Client: My target is a bacterial GIY-YIG catalytic domain-containing protein, and I have a 71-residue minibinder for it. How does the starting design sit?

Target: MIYVYLLESVHQRQQHYVGVTHDLKQRLRDHNEGKSPHTRKFKPWHLVVYIGFADEQTACSFEKYLKSGSGKAFLKKRFLPTKPSESG

Starting binder: MSEEEIVKEMSEFLSEYLSEDTPIYFAFRYDGKPYAFVLHKKSLSKEDKEKIKKIIYEQFDDVYEVEFIQV

Co-folded model of the target and the binder:
Amino acid sequence: MIYVYLLESVHQRQQHYVGVTHDLKQRLRDHNEGKSPHTRKFKPWHLVVYIGFADEQTACSFEKYLKSGSGKAFLKKRFLPTKPSESG
Amino acid sequence: MSEEEIVKEMSEFLSEYLSEDTPIYFAFRYDGKPYAFVLHKKSLSKEDKEKIKKIIYEQFDDVYEVEFIQV
Repeated sequence: MIYVYLLESVHQRQQHYVGVTHDLKQRLRDHNEGKSPHTRKFKPWHLVVYIGFADEQTACSFEKYLKSGSGKAFLKKRFLPTKPSESG
Repeated sequence: MSEEEIVKEMSEFLSEYLSEDTPIYFAFRYDGKPYAFVLHKKSLSKEDKEKIKKIIYEQFDDVYEVEFIQV
């Protein structure tokens, strides 16, 4: 199972990241431990959306779309709250 | 946007990637709560649905319900 996923920064709700992985829990842990330079600045992250595919080629094509300008705009409009704050 | 509207748009969007035999699973957090769905073409047995639910519940601890959407 291949997962394409969207992360949102816990403290900077406007910051998002799209990735693909075989293991969502381990990959999210890696991001939150600062193991990726691309996501280290805005850690910690939480999982907003994941989509599971059986086929790796399809998952990679979907990730590529989501990383395009059109795909990013779509996800931002659909999954972002109107208020950026998430105080606990 | 409501979770209902997100589900409708995600289902329409993902339908272009949906194969005859293999479901697509999607889940998202909205306002701190996970919502989970299975988009599928082929009929799923009760046993198949239970296996799929188990996978999804393992990814989200507080899922209220897994909804199956046949297209």

Consultant: The structures and effects described here are computed predictions, with no binding measurements behind them. The binder's first strand pairs with a target strand, making backbone hydrogen bonds from binder Tyr25, Ala27 and Arg29 to target Gly52, Tyr50 and Val48. Its first helix lays Met10, Phe13, Leu14 and Tyr17 across a hydrophobic surface that includes target Ile51, Phe62 and Phe74. Binder Glu9 forms a salt bridge with target Arg78, and the loop carrying binder Phe60 meets target Leu47 and Tyr50. Each variant is compared with the template, meaning the best design so far.

Client: What does changing binder Ala27 to Lys do?

Consultant: Predicted affinity decreases. Alanine sits in the paired strand against target Tyr50, whereas the lysine variant has no reliable placement on the target. A long, charged side chain probably fits poorly beside that ring.

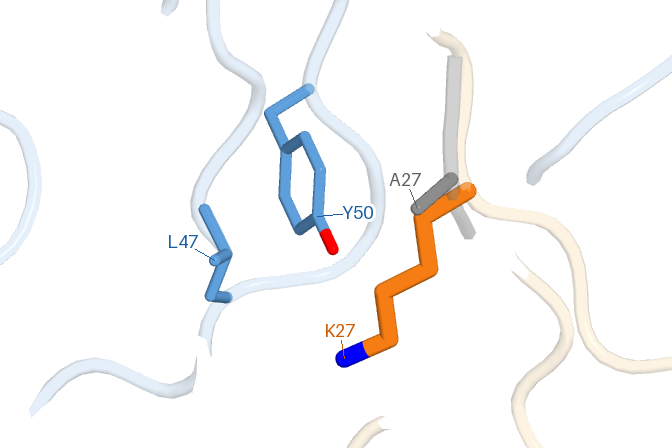
Ala27 to Lys near target Leu47 and Tyr50, with the old side chain gray, the new one orange and target residues blue. Throughout, dashed lines are the polar contacts of just the one model drawn; the description keeps to bonds found in a majority of the models.

Client: And Pro34 to Trp?

Consultant: Predicted binding is reduced. This proline, in the binder's second strand, has no steady contact with the target, and with tryptophan the whole pose becomes uncertain. The contacts do not explain why.

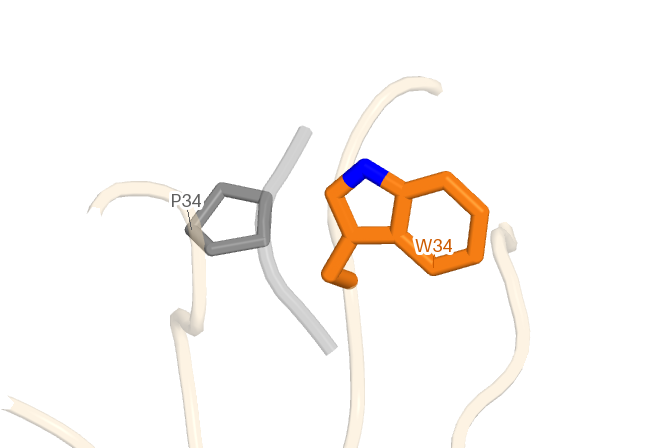
Pro34 to Trp, overlaid on the template's pose, with no target residue near enough to draw.

Client: What about Ala27 to Arg?

Consultant: The predicted effect is negative. As with lysine, alanine's fit against target Tyr50 gives way to an uncertain pose, which again suggests too little room.

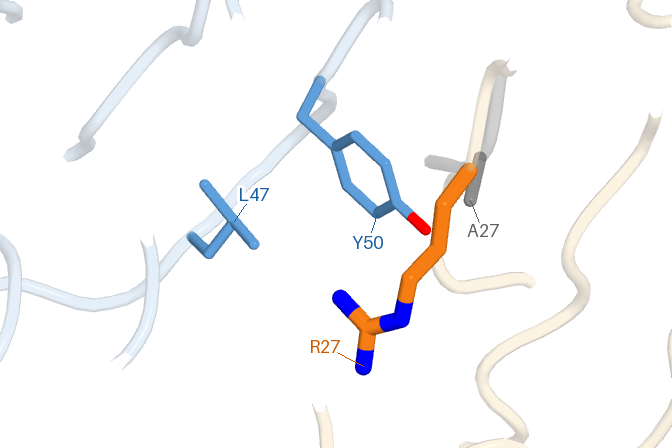
Ala27 to Arg, with target Leu47 and Tyr50.

Client: How does Phe13 to Leu fare?

Consultant: Predicted affinity decreases. Phenylalanine reaches from the first helix into an aromatic cluster of target Phe62, Tyr65 and Phe74. The leucine variant cannot be placed with confidence. Leucine is still hydrophobic, but may lack the reach and flat face this site favors.

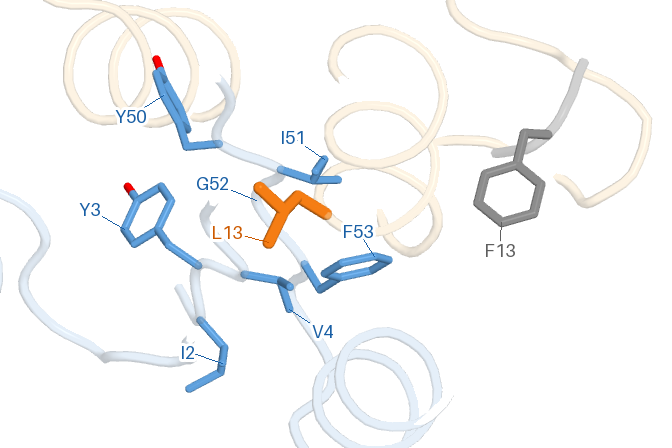
Phe13 to Leu, overlaid on the template's pose, with target residues including Tyr3, Tyr50, Ile51 and Phe53.

Client: What happens with Tyr25 to Ile?

Consultant: Predicted affinity increases greatly, and this variant becomes the template. Both residues touch target Met1 and make a backbone hydrogen bond to target Gly52, so the contacts do not account for the gain. Isoleucine branches close to the backbone and favors strand geometry, so it may steady the pairing.

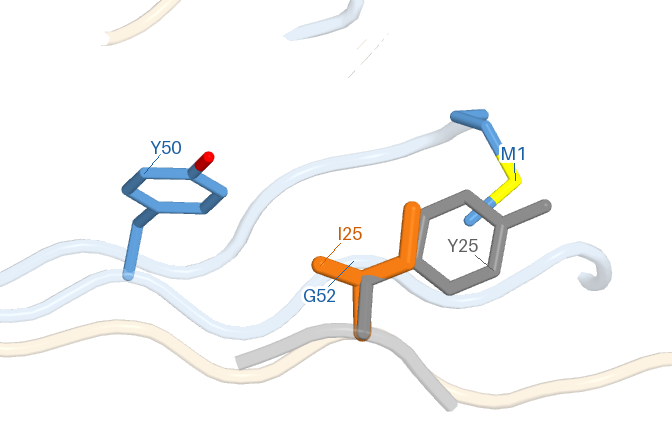
Tyr25 to Ile, with target Met1, Tyr50 and Gly52.

Client: And its neighbor, Ile24 to Met?

Consultant: Predicted binding is reduced. Isoleucine rests against target Phe53. Methionine keeps that contact and also reaches target Ile51, but binder Met10 loses its hold on that same residue. The new side chain may compete with the helix, or support the strand less well.

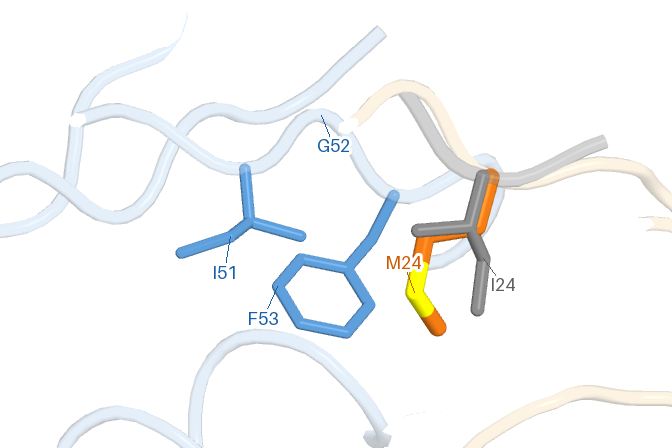
Ile24 to Met, with target Ile51, Gly52 and Phe53.

Client: What does Tyr17 to Ile give?

Consultant: A negative predicted effect. In this template, the helix tyrosine spans target Phe53, Thr58 and Phe62. Isoleucine retains the phenylalanines but misses the threonine, so it probably covers the patch less fully.

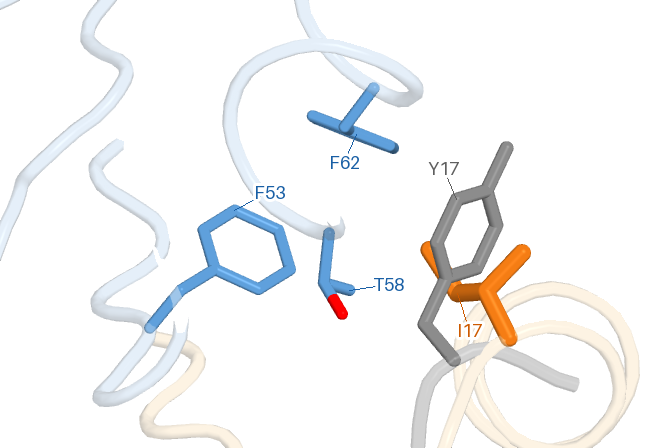
Tyr17 to Ile, with target Phe53, Thr58 and Phe62.

Client: How about Pro34 to Arg?

Consultant: Predicted binding is improved, and the edit joins Ile25 in the template. Where proline made no steady contact, arginine hydrogen-bonds to the backbone of target Leu47 and lies against target Leu47 and Tyr50. Binder Phe60 meanwhile trades target Leu47 for target Tyr3. Given the tryptophan result on the earlier template, the benefit probably comes from flexible reach and a hydrogen-bonding tip more than from simply removing proline.

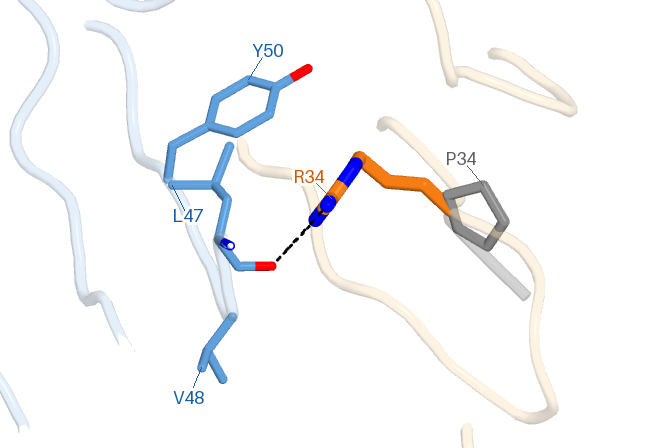
Pro34 to Arg, with target Leu47, Val48 and Tyr50.

Client: What about Asp61 to Met?

Consultant: Predicted binding is essentially unchanged, so the template keeps aspartate. Its salt bridge from the loop to target Lys25 gives way to a glancing methionine contact, and neighboring contacts rearrange. The bridge seems to contribute little, as is common where water competes for the charges.

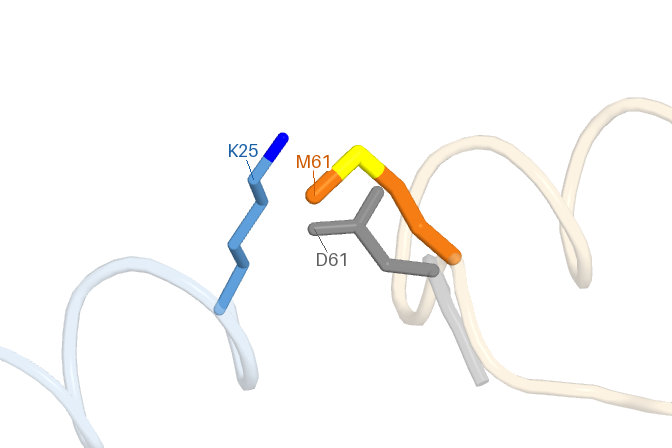
Asp61 to Met, with target Lys25.

Client: And Leu14 to Trp?

Consultant: Predicted affinity decreases sharply. Leucine fits from the first helix against target Ile51 and Phe62, while tryptophan leaves no dependable pose. Its double ring is probably too large for the space between helix and target.

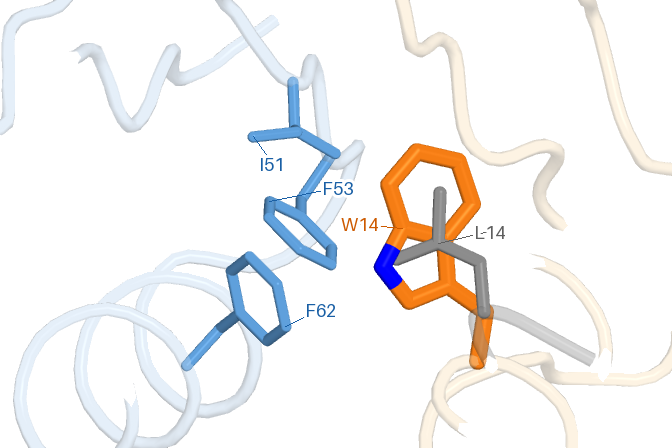
Leu14 to Trp, with target Ile51, Phe53 and Phe62.

Client: What comes of Pro23 to Thr?

Consultant: The predicted effect is strongly negative. Proline, in the loop before the first strand, only grazes target Met1, Gly52 and Ala54. Threonine gains a backbone hydrogen bond with target Ala54, but binder Thr22 loses its contact there. Proline's rigidity may shape this loop in a way that outweighs an added bond.

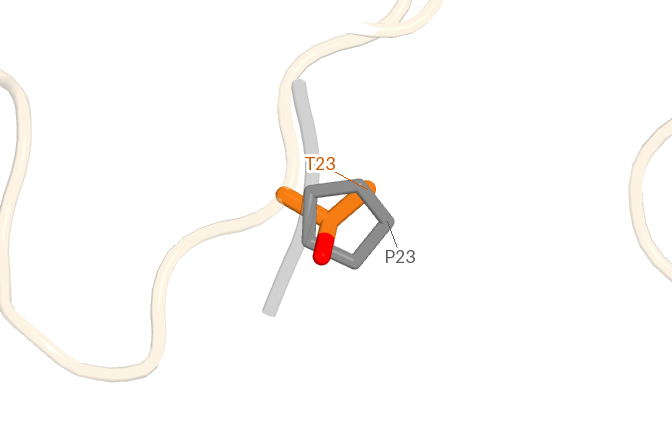
Pro23 to Thr, with no target residue near enough to draw.

Client: What does Ala27 to Gly do?

Consultant: Predicted affinity stays about level, and alanine is retained. Glycine keeps the backbone hydrogen bond to target Tyr50 but loses the side-chain contact. Among other shifts, binder Arg34 lets go of target Leu47, while binder Gln59 gains a hydrogen bond to the backbone of target Leu24. Smallness appears to matter more here than alanine's methyl group.

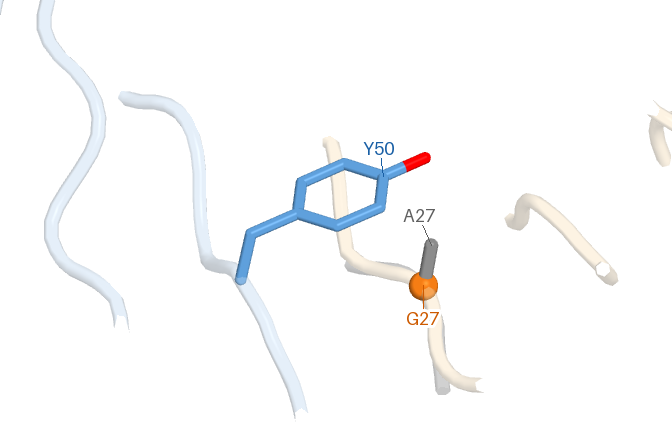
Ala27 to Gly, with target Tyr50.

Client: How does Tyr17 to Ile fare now that the template has Arg34?

Consultant: Predicted binding is again reduced. Here tyrosine touches target Thr58 and Phe62, whereas isoleucine meets only target Phe53. Binder Glu9 also sits less closely against target Arg78. In both backgrounds, the longer aromatic side chain seems the better fit.

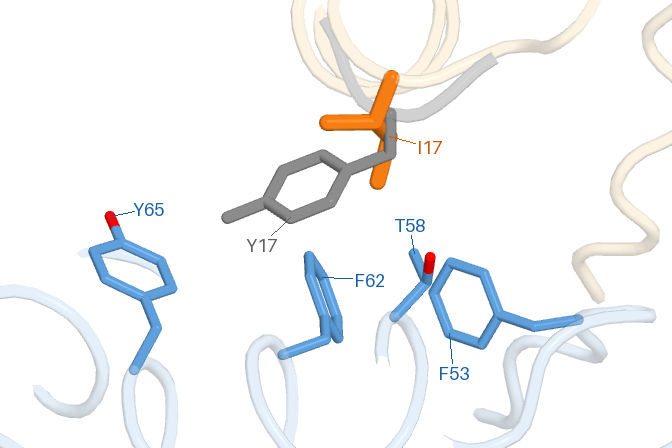
Tyr17 to Ile, with target Phe53, Thr58, Phe62 and Tyr65.

Client: And Ala27 to Leu?

Consultant: Predicted affinity decreases greatly. The defined fit against target Tyr50 is replaced by an unreliable pose. Since uncharged leucine is unfavorable, as are lysine and arginine, while glycine is tolerated, size is the likely limit.

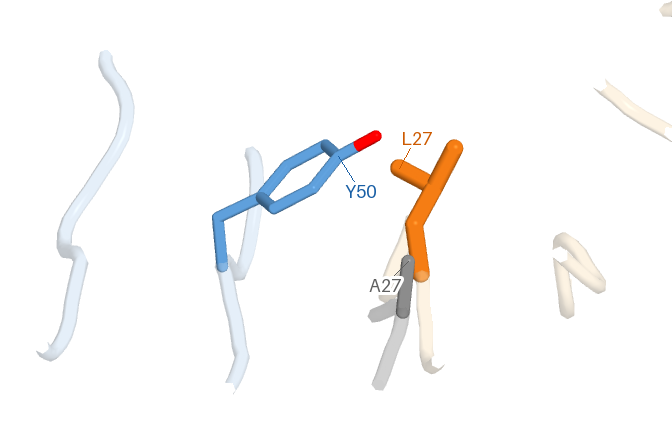
Ala27 to Leu, with target Tyr50.

Client: What about Arg29 to Leu?

Consultant: The predicted effect is roughly neutral, and the template stands. Arginine only brushes target Val48 in this template, and leucine makes a backbone hydrogen bond to it. That bond needs no particular side chain, which may explain the tolerance.

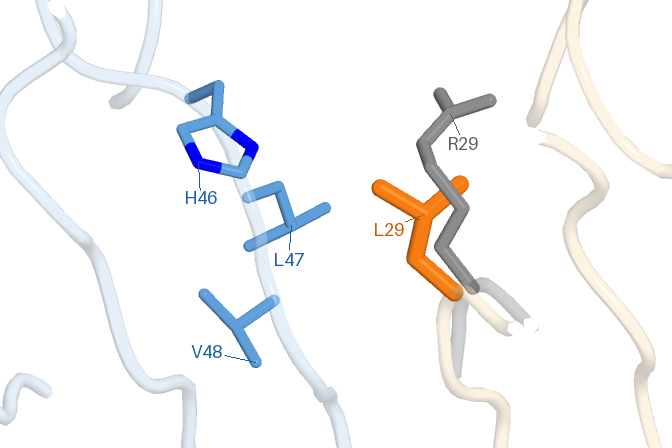
Arg29 to Leu, with target His46, Leu47 and Val48.

Client: What happens with Met10 to Lys?

Consultant: Predicted binding is greatly reduced. Methionine nestles among target Ile51, Phe74 and Phe79. Lysine keeps the rings, loses the isoleucine and brings its positive charge near target Arg78. Binder Leu14 and Phe28 also lose contact with target Ile51 and Val49, respectively. Charge in a hydrophobic site, compounded by repulsion, is the likely cause.

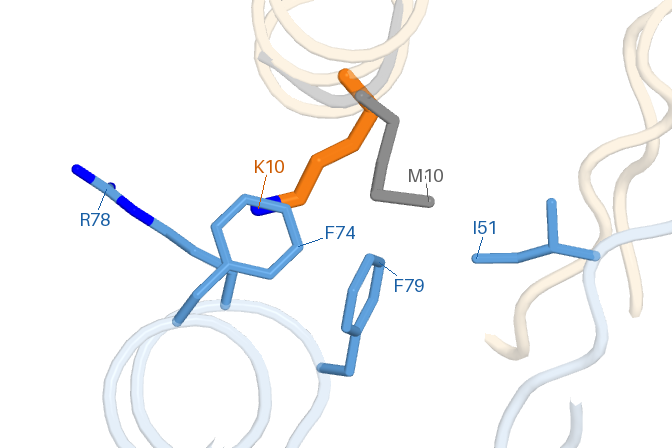
Met10 to Lys, with target Ile51, Phe74, Arg78 and Phe79.

Client: And Ile25 to Gly?

Consultant: There is a large decrease in predicted affinity. Isoleucine touches target Met1 and pairs with target Gly52, but with glycine the binder has no clear placement. Glycine is flexible and a poor strand former, so this fits the idea that the position steadies the strand.

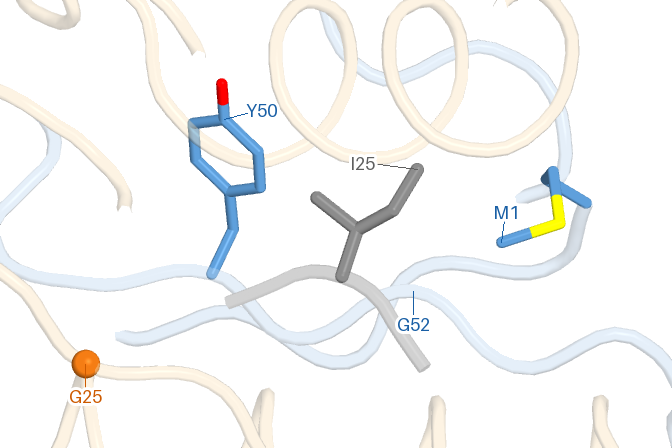
Ile25 to Gly, overlaid on the template's pose, with target Met1, Tyr50 and Gly52.

Client: What about the binder's own Met1 to Tyr?

Consultant: The predicted effect is negative. Both side chains lie against target Lys77 and Arg78, and tyrosine adds a hydrogen bond to the lysine. Elsewhere, binder Arg34 loses contact with target Tyr50. These changes offer no clear explanation.

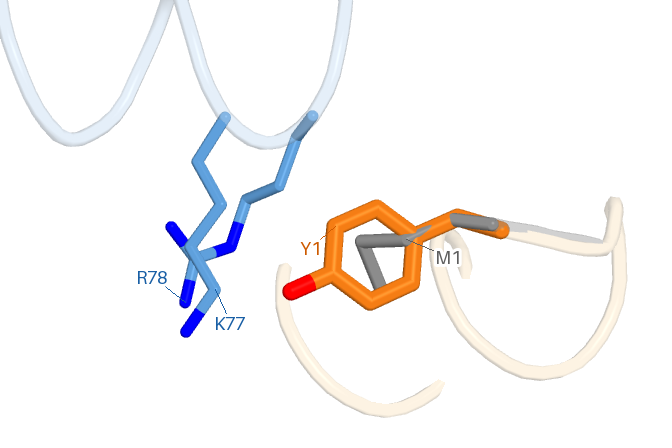
Binder Met1 to Tyr, with target Lys77 and Arg78.

Client: How does Phe60 to Lys fare?

Consultant: Predicted affinity increases, and this variant becomes the template. Phenylalanine touches target Tyr3, Leu24 and Tyr50, whereas lysine lies along target Leu28, Leu47 and Tyr50. Binder Gln59 gains a hydrogen bond to the backbone of target Leu24, although binder Arg34 leaves target Tyr50 and binder Asp61 loses its salt bridge. Lysine's flexible hydrocarbon stem may let the loop settle better while its charge stays in water.

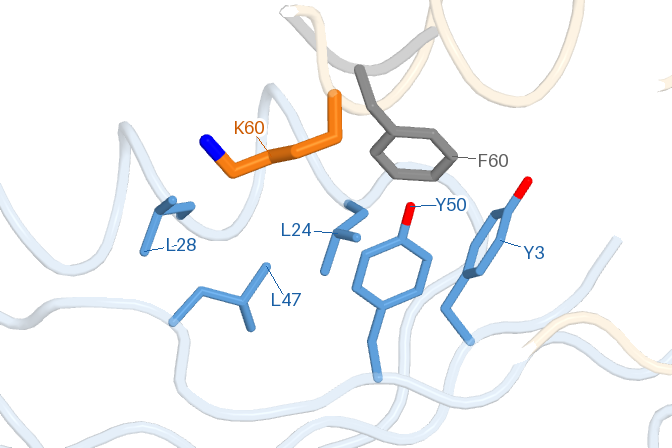
Phe60 to Lys, with target Tyr3, Leu24, Leu28, Leu47 and Tyr50.

Client: Which design is best overall?

Consultant: The one combining Tyr25 to Ile, Pro34 to Arg and Phe60 to Lys. Its predicted binding is greatly improved over the start, and its interface is modelled with confidence.

Final binder: MSEEEIVKEMSEFLSEYLSEDTPIIFAFRYDGKRYAFVLHKKSLSKEDKEKIKKIIYEQKDDVYEVEFIQV

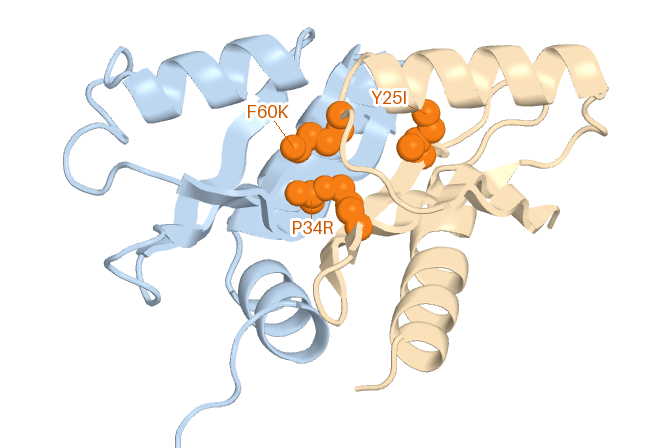
The final complex, with the target pale blue, the binder pale orange and side chains that differ from the start as orange spheres.

Client: So what does this target want from a binder?

Consultant: The predictions favor a strand paired with target Val48 to Gly52, beside a helix covering the target's hydrophobic face. On the binder strand, they prefer isoleucine at 24 and 25 and alanine or glycine at 27, with Pro23 leading in. On the helix, they favor hydrophobic Met10, moderately sized Leu14 and aromatic Phe13 and Tyr17. Near target Leu47, long, flexible, positively charged residues suit binder positions 34 and 60, while positions 29 and 61 tolerate the replacements tried.

The predictions argue against bulk at binder position 27, tryptophan at 14 or 34, positive charge at 10, glycine at 25 and smaller aliphatic residues at 13 or 17. An added hydrogen bond, as at binder position 1 or 23, is not enough by itself to improve predicted binding.